Substitutions in a nanobody designed against Elongin-B

The target, Elongin-B: MTQSYQDVFLMIRRHKTTIFTDAKESSTVFELKRIVEGILKRPPDEQRLYKDKQLLDEDGKTLGECGFTSQTARPQAPATVVLDLYS

The starting nanobody: QVQLVESGGGLVQPGGSLRLSCAASGSTYPMDEMGWYRQAPGEQRESVASMDSGGRTKYADSVKGRFTISRDNAKNTVALQMNSLKPEDTAVYYCHALSRIGSIWILYWGQGTQVTVSS

Predicted starting complex, target first:
């Protein structure tokens, strides 16, 4: 895997499932929810994403604005995003 | 959705044997890797054995020659035959499975099953 200055590496956890993926710091929360949708087949409006127990409640915010940085979210030590699903 | 369910744990005397089994429900094709981790109280989780979809195996040095991993790809199950058990094998054993989609990795875990080796 190749890391750039703007890549963040994420561990998205829900129940007994962990998704390891990369994204750009400039990617939005909504775009991250689209990645989750492709894997788990649940639309963004059924998803809640959390960083450090704080709900990421603005879909238009970038991951960088939410505090994910390429220095702290590395391939060997990805940042954690907790996923909750509801209907 | 993929779920892993372990079975076969229990209490056994030193020198005894147990067979652990794990089924991956919700998947229509074999996982890229399936295997077992274990964690004893106060210790870090350690890899015990794994097998990829082509049958390549890996074993921790501490279990080589005593444990045998096997898979049934048609049933999407993995098993761990544990022979010559020692008190130091006491741990919660977790089934895991790994799937890859391009650059994305998906790791699944079971709930764990207790293995206790004691007289």
């Amino acid at each position: 895997m190749t890391q750039s200055y703007q890549d963040v590496f994420l561990m998205i956890r829900r129940h007994k499932t962990t998704i390891f993926t990369d994204a750009k710091e400039s990617s939005t929360v909504f775009e991250l929810k689209r990645i989750v949708e492709g894997i788990l087949k649940r639309p963004p409006d059924e998803q809640r994403l959390y960083k450090d127990k704080q709900l990421l409640d603005e879909d238009g915010k970038t991951l960088g604005e939410c505090g994910f940085t390429s220095q702290t979210a590395r391939p060997q030590a990805p940042a954690t995003v907790v996923l909750d699903l509801y209907s | 959705q993929v779920q892993l369910v372990e079975s076969g744990g229990g209490l056994v005397q030193p020198g005894g044997s147990l067979r652990l089994s794990c089924a991956a429900s919700g998947s229509t094709y074999p996982m890229d890797e399936m295997g077992w981790y274990r964690q004893a109280p106060g210790e870090q989780r350690e890899s015990v054995a794994s097998m990829d979809s082509g049958g390549r195996t890996k074993y921790a040095d501490s279990v080589k020659g005593r444990f045998t991993i096997s898979r049934d790809n048609a049933k999407n199950t993995v098993a761990l035959q544990m022979n010559s058990l020692k008190p130091e094998d006491t741990a919660v054993y977790y089934c895991h499975a790994l799937s890859r989609i391009g650059s994305i990795w998906i790791l699944y875990w079971g709930q764990g099953t207790q293995v206790t080796v004691s007289s």

The site is a target strand around Thr17 to Asp22, with Lys16 just before it and a helix carrying Ile35 and Ile39 alongside. The nanobody's CDR3 runs along this strand, and binder residues Trp105, Leu107 and framework Trp109 form backbone hydrogen bonds with target Phe20, Thr18 and Lys16, respectively. Numbering is sequential along each chain, without an antibody scheme.

All structures and binding effects here are computed, and none has been measured. Each trial alters the running best, initially the starting nanobody, and is compared with it.

Trial 1. Binder Ile106 rests against target Ile19 and Ile39. What is the expected effect of p.Ile106Asp on binding?

Prediction: Binding is expected to diminish greatly. No reliable pose emerges. A carboxylate between two hydrophobic side chains would probably give up water with nothing to pair with in return.

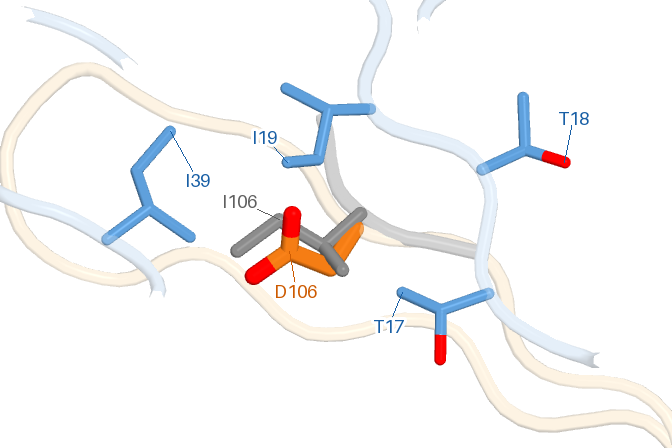
The p.Ile106Asp variant laid onto the earlier pose near target Ile19 and Ile39, with the old side chain gray, the new one orange and target residues blue. Dashes in these pictures mark polar contacts in a single prediction; the text goes by what most predictions agree on, which may be fewer bonds.

Trial 2. Binder Trp105 lies against target Phe20 and bonds to its backbone. Does p.Trp105Leu make the binder stick better?

Prediction: No, modelled binding is worse. In a different pose, Leu105 makes backbone bonds with target Thr18 and Phe20 and packs against Ile19. An aromatic ring may be a better partner for Phe20.

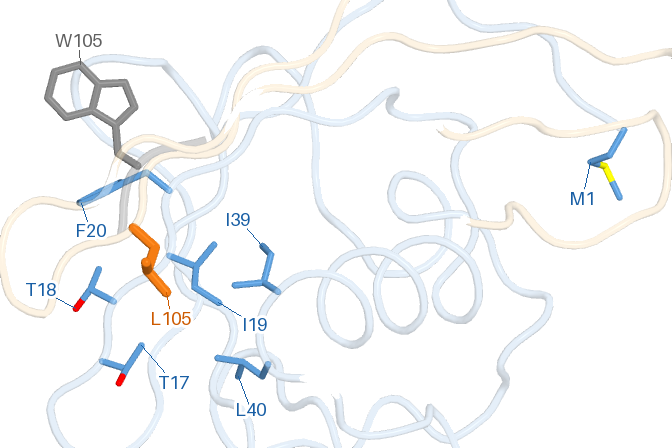
The p.Trp105Leu substitution with target Thr18, Ile19 and Phe20.

Trial 3. Does p.Ile106Leu, at the position touching target Ile19 and Ile39, leave binding intact?

Prediction: No, it impairs computed binding. The pose changes, and Leu106 meets target Phe20 instead. Leucine matches isoleucine in size and hydrophobicity, so shape probably matters: isoleucine branches at its beta carbon, which also favors a strand conformation.

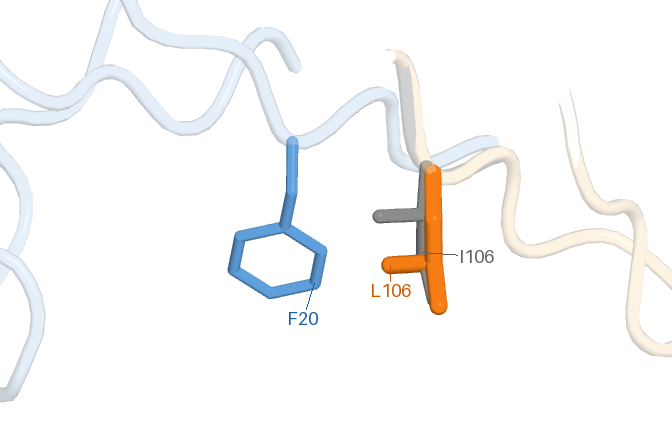
The p.Ile106Leu substitution near target Phe20, with the old binder laid onto the new pose.

Trial 4. Binder Ile106 contacts target Ile19 and Ile39, while Leu107 bonds to the backbone of target Thr18. What should p.Ile106Tyr/p.Leu107Pro do to binding?

Prediction: A large loss is expected, and the model finds no dependable pose. Tyrosine may be too bulky, and proline lacks the amide hydrogen used in strand pairing. This trial cannot separate the two effects.

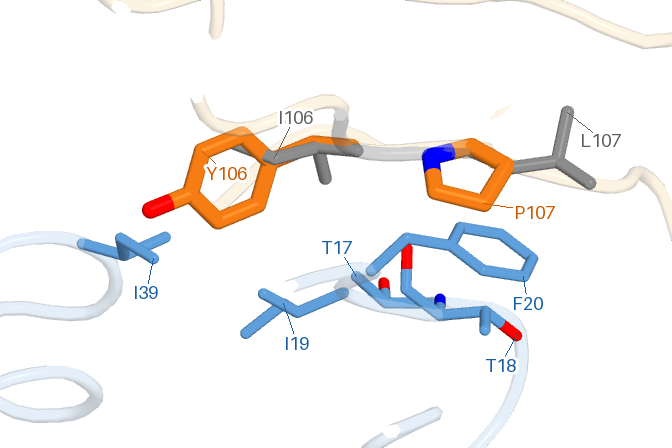
The p.Ile106Tyr/p.Leu107Pro variant laid onto the earlier pose near target Thr18, Ile19 and Ile39.

Trial 5. Binder Ser103 only grazes target Phe20 and Asp22, while Trp105 packs and pairs with Phe20. Does p.Ser103Arg/p.Trp105Phe tighten binding?

Prediction: Yes, predicted binding improves, and this becomes the running best. Arg103 forms a salt bridge with target Asp22, and Phe105 keeps both interactions with Phe20, though binder Ile104 loses contact with target Thr21. The charge pair, the smaller ring or both could explain the gain.

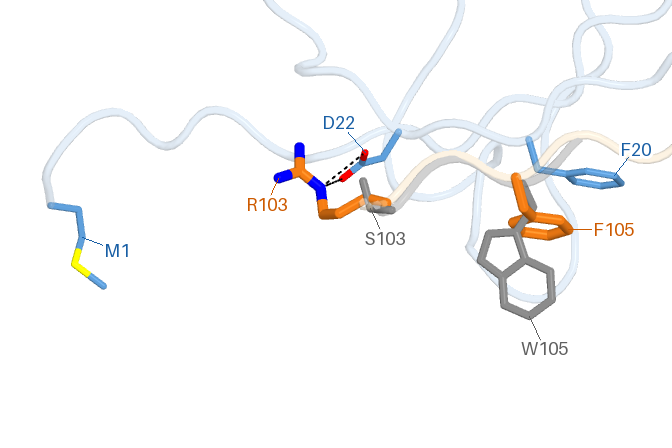
The p.Ser103Arg/p.Trp105Phe substitutions with target Phe20 and Asp22.

Trial 6. Binder Ile104 now leans on target Ile39. Does binding survive p.Ile104Tyr?

Prediction: No, modelled binding is severely impaired. Yet Tyr104 reaches target Thr21, Ile35 and Ile39, and binder Arg103 adds a hydrogen bond to the backbone of target Asp22. These contacts do not explain the loss, though a large ring with a polar tip may fit poorly beside the helix.

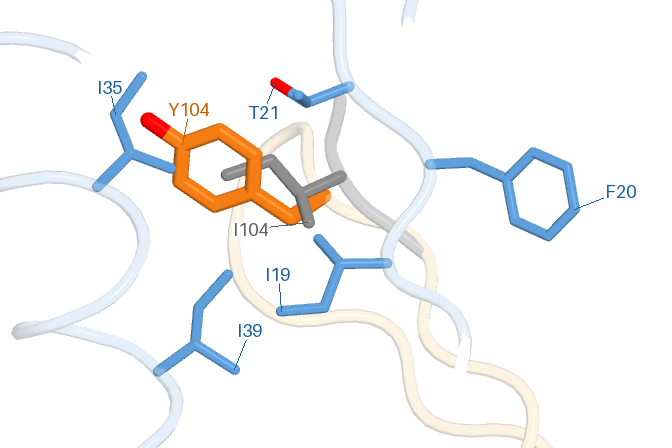
The p.Ile104Tyr substitution with target Thr21, Ile35 and Ile39.

Trial 7. Binder Ile104 and Ile106 both touch target Ile39, and Ile106 also touches Ile19. What effect is expected from p.Ile104His/p.Ile106Asn?

Prediction: Binding is expected to fall sharply. In an altered pose, His104 merely brushes target Lys16 and Thr18, and Asn106 hardly meets Phe20. Together, the polar replacements probably remove the hydrophobic anchoring that positions the loop.

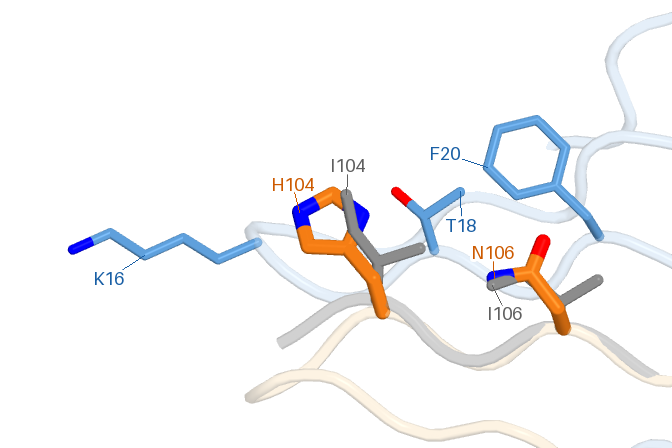
The p.Ile104His/p.Ile106Asn substitutions near target Lys16, Thr18 and Phe20, with the old binder laid onto the new pose.

Trial 8. Binder Arg103 has its salt bridge to target Asp22, and Phe105 packs and pairs with target Phe20. Does p.Arg103Trp/p.Phe105Ile give a better hold?

Prediction: No, computed binding weakens. Trp103 only skims target Thr21 and Asp22, while Ile105 keeps the backbone bond but stops packing against Phe20. Either loss could contribute, and the second fits a preference for a ring at 105.

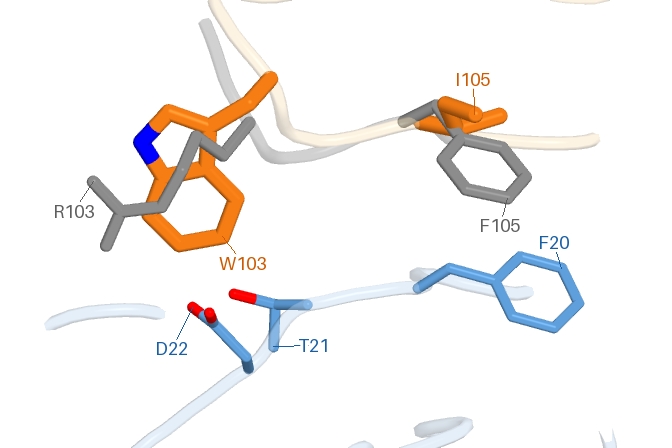
The p.Arg103Trp/p.Phe105Ile substitutions with target Phe20, Thr21 and Asp22.

Trial 9. Binder Tyr108 sits against target Thr17. Does p.Tyr108Ser preserve binding?

Prediction: Yes, and it improves modelled binding, giving a new running best. Ser108 hydrogen-bonds to target Thr17. In the binder's CDR1, Thr28 now bonds to the backbone of target Ile39 and packs against Lys41, while Tyr29 contacts Ile39. The smaller side chain may let the nanobody settle closer to the helix.

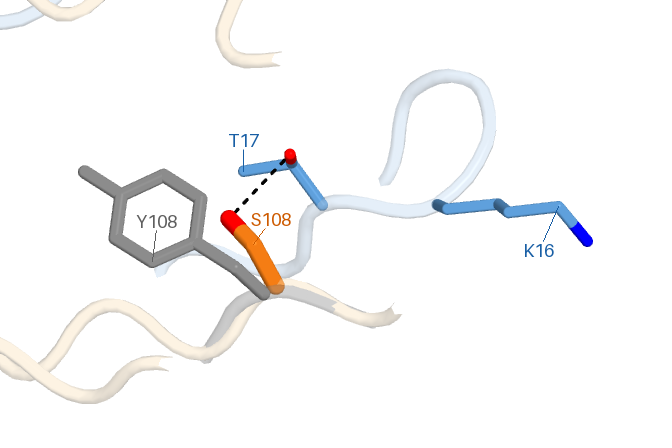
The p.Tyr108Ser substitution with target Lys16 and Thr17.

Trial 10. Binder Leu107 engages target Thr18 through a backbone bond. How is p.Leu107Glu expected to affect binding?

Prediction: It is expected to enhance binding and is carried forward in the running best. Glu107 makes the same backbone bond, so the contacts do not account for the gain. Possibly this side chain is exposed to water, where glutamate is more comfortable than leucine.

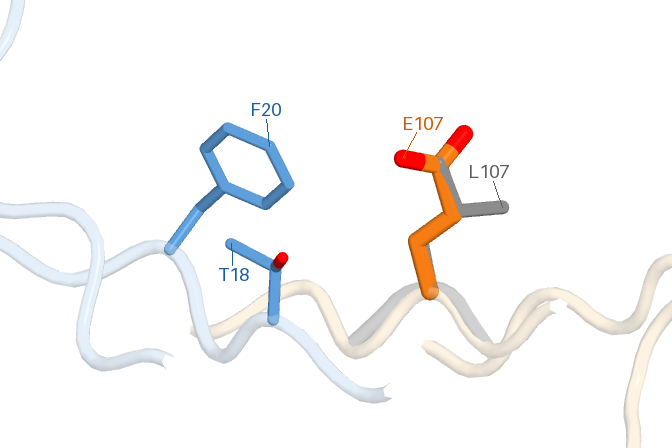
The p.Leu107Glu substitution with target Thr18 and Phe20.

Trial 11. Binder Arg103 pairs with target Asp22, and Ile106 lies against target Ile19 and Ile39. Does the binder stick better with p.Arg103Lys/p.Ile106Leu?

Prediction: No, predicted binding is worse. Lys103 keeps the salt bridge, while Leu106 touches target Thr17 and Ile39 but loses Ile19. Binder Tyr29 gains bonds to the backbone of target Gly38 and Ile39, and binder Ile101 packs on Ile39, but binder Thr28 and Ser108 lose the interactions gained in trial 9. Leucine is the likelier cause, given trial 3, although it is not isolated here.

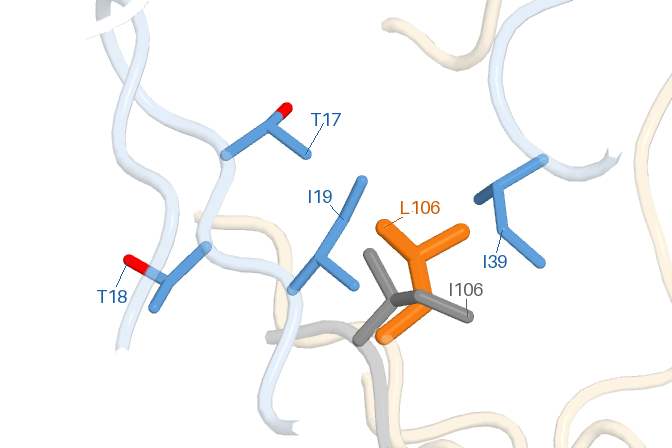
The p.Ile106Leu substitution with target Thr17, Ile19 and Ile39.

Trial 12. Is binding left intact when p.Ile106Lys replaces the side chain touching target Ile19 and Ile39?

Prediction: No, computed binding is greatly impaired, with no trustworthy pose. Together with the aspartate result, this suggests that the hydrophobic patch rejects either charge.

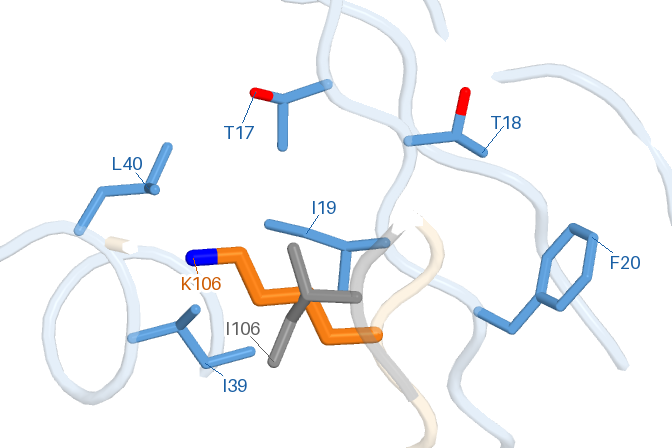
The p.Ile106Lys substitution with target Ile19, Ile39 and Leu40.

Trial 13. Binder Arg103 forms the salt bridge to target Asp22. What is the expected effect of p.Arg103Gln?

Prediction: Little or no effect is expected, and arginine stays. Gln103 makes only glancing contact with target Phe20 and Asp22. The salt bridge thus seems dispensable in this design, perhaps because water competes for both charges. It should not be assumed to explain the gain in trial 5.

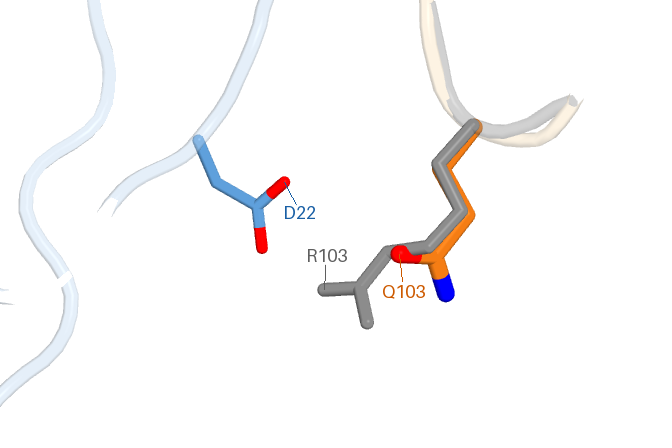
The p.Arg103Gln substitution with target Asp22.

Trial 14. Binder Ile104 packs against target Ile39. Does p.Ile104Val strengthen binding?

Prediction: No, modelled binding stays roughly where it was, and isoleucine is kept. Val104 touches target Thr21 and Ile39, and binder Ile101 also settles against Ile39. A compact, beta-branched hydrophobic residue appears sufficient here.

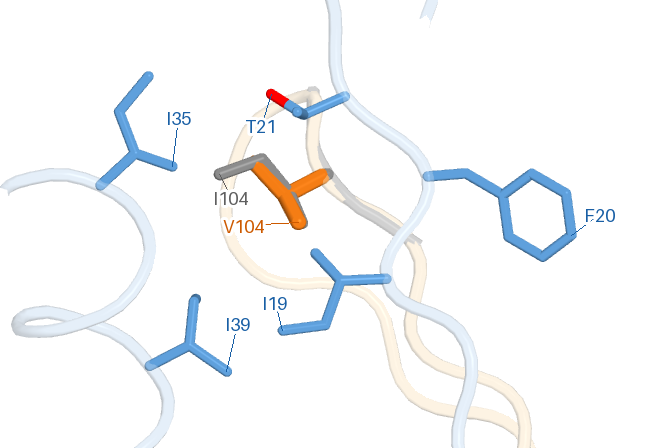
The p.Ile104Val substitution with target Thr21, Ile35 and Ile39.

Trial 15. Binder Ile106 still contacts target Ile19 and Ile39. Does p.Ile106Tyr on its own leave binding intact?

Prediction: No, predicted binding drops steeply, even without the proline of trial 4. Tyr106 touches the same target residues, and binder Glu107 gains contact with target Phe20. The contacts do not explain the drop, but the ring may be too large for the space.

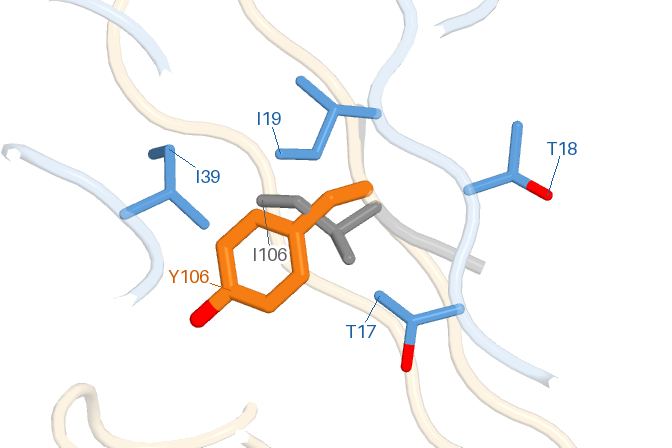
The p.Ile106Tyr substitution with target Ile19 and Ile39.

Trial 16. Binder Ile101 makes only slight contact with target Ile39. What should p.Ile101Met do to binding?

Prediction: Binding is expected to stay about the same, and the substitution is not kept. Met101 touches target Ile39 just as lightly, suggesting a position at the margin of the interface.

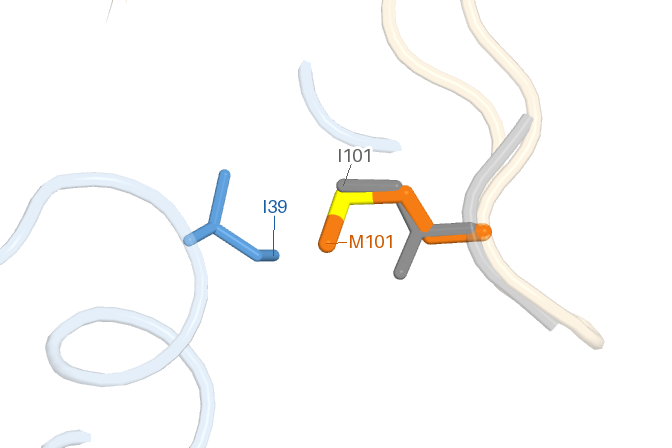
The p.Ile101Met substitution with target Ile39.

Trial 17. Does p.Ile104Phe, at a position resting on target Ile39, make the binder hold more tightly?

Prediction: No, computed binding is worse. Like tyrosine, Phe104 reaches target Thr21, Ile35 and Ile39 without benefit. Since both rings lose while valine is tolerated, bulk is the likely problem, and tyrosine's hydroxyl may add a further cost.

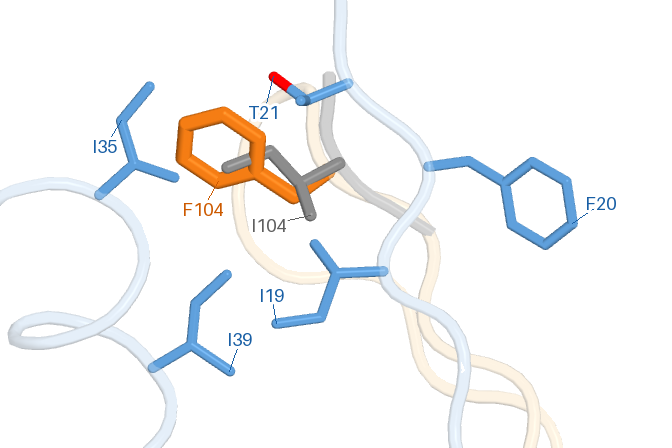
The p.Ile104Phe substitution with target Thr21, Ile35 and Ile39.

The overall best design comes from trial 10 and carries p.Ser103Arg/p.Trp105Phe/p.Leu107Glu/p.Tyr108Ser. Its predicted binding is far better than that of the starting nanobody, and its interface is modelled with confidence.

The final sequence: QVQLVESGGGLVQPGGSLRLSCAASGSTYPMDEMGWYRQAPGEQRESVASMDSGGRTKYADSVKGRFTISRDNAKNTVALQMNSLKPEDTAVYYCHALSRIGRIFIESWGQGTQVTVSS

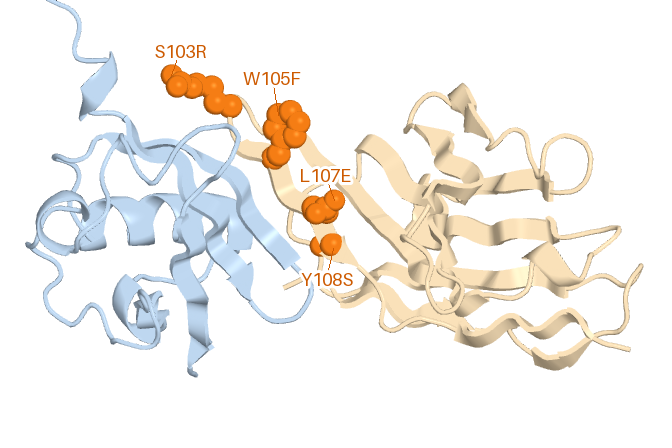
The whole final complex, with the target pale blue, the binder pale orange and the side chains that differ from the start as orange spheres.

Against Elongin-B, the predictions favor a binder strand whose positions 105, 107 and 109 pair with the backbone of target Phe20, Thr18 and Lys16. The hydrophobic patch at target Ile19 and Ile39 is best served by isoleucine at binder 106, where every replacement tried fares worse, and by isoleucine or valine at 104. An aromatic ring at 105 appears to suit target Phe20.

They also favor glutamate over leucine at binder 107 and a small hydrogen-bonding serine at 108, with binder Thr28 and Tyr29 reaching the target around Ile39 and Lys41. Binder 103 accepts arginine or glutamine, and 101 accepts isoleucine or methionine. The changes to avoid are charge or altered shape at 106, aromatic bulk at 104 or 106, and probably polar residues at those two positions or proline within the paired strand.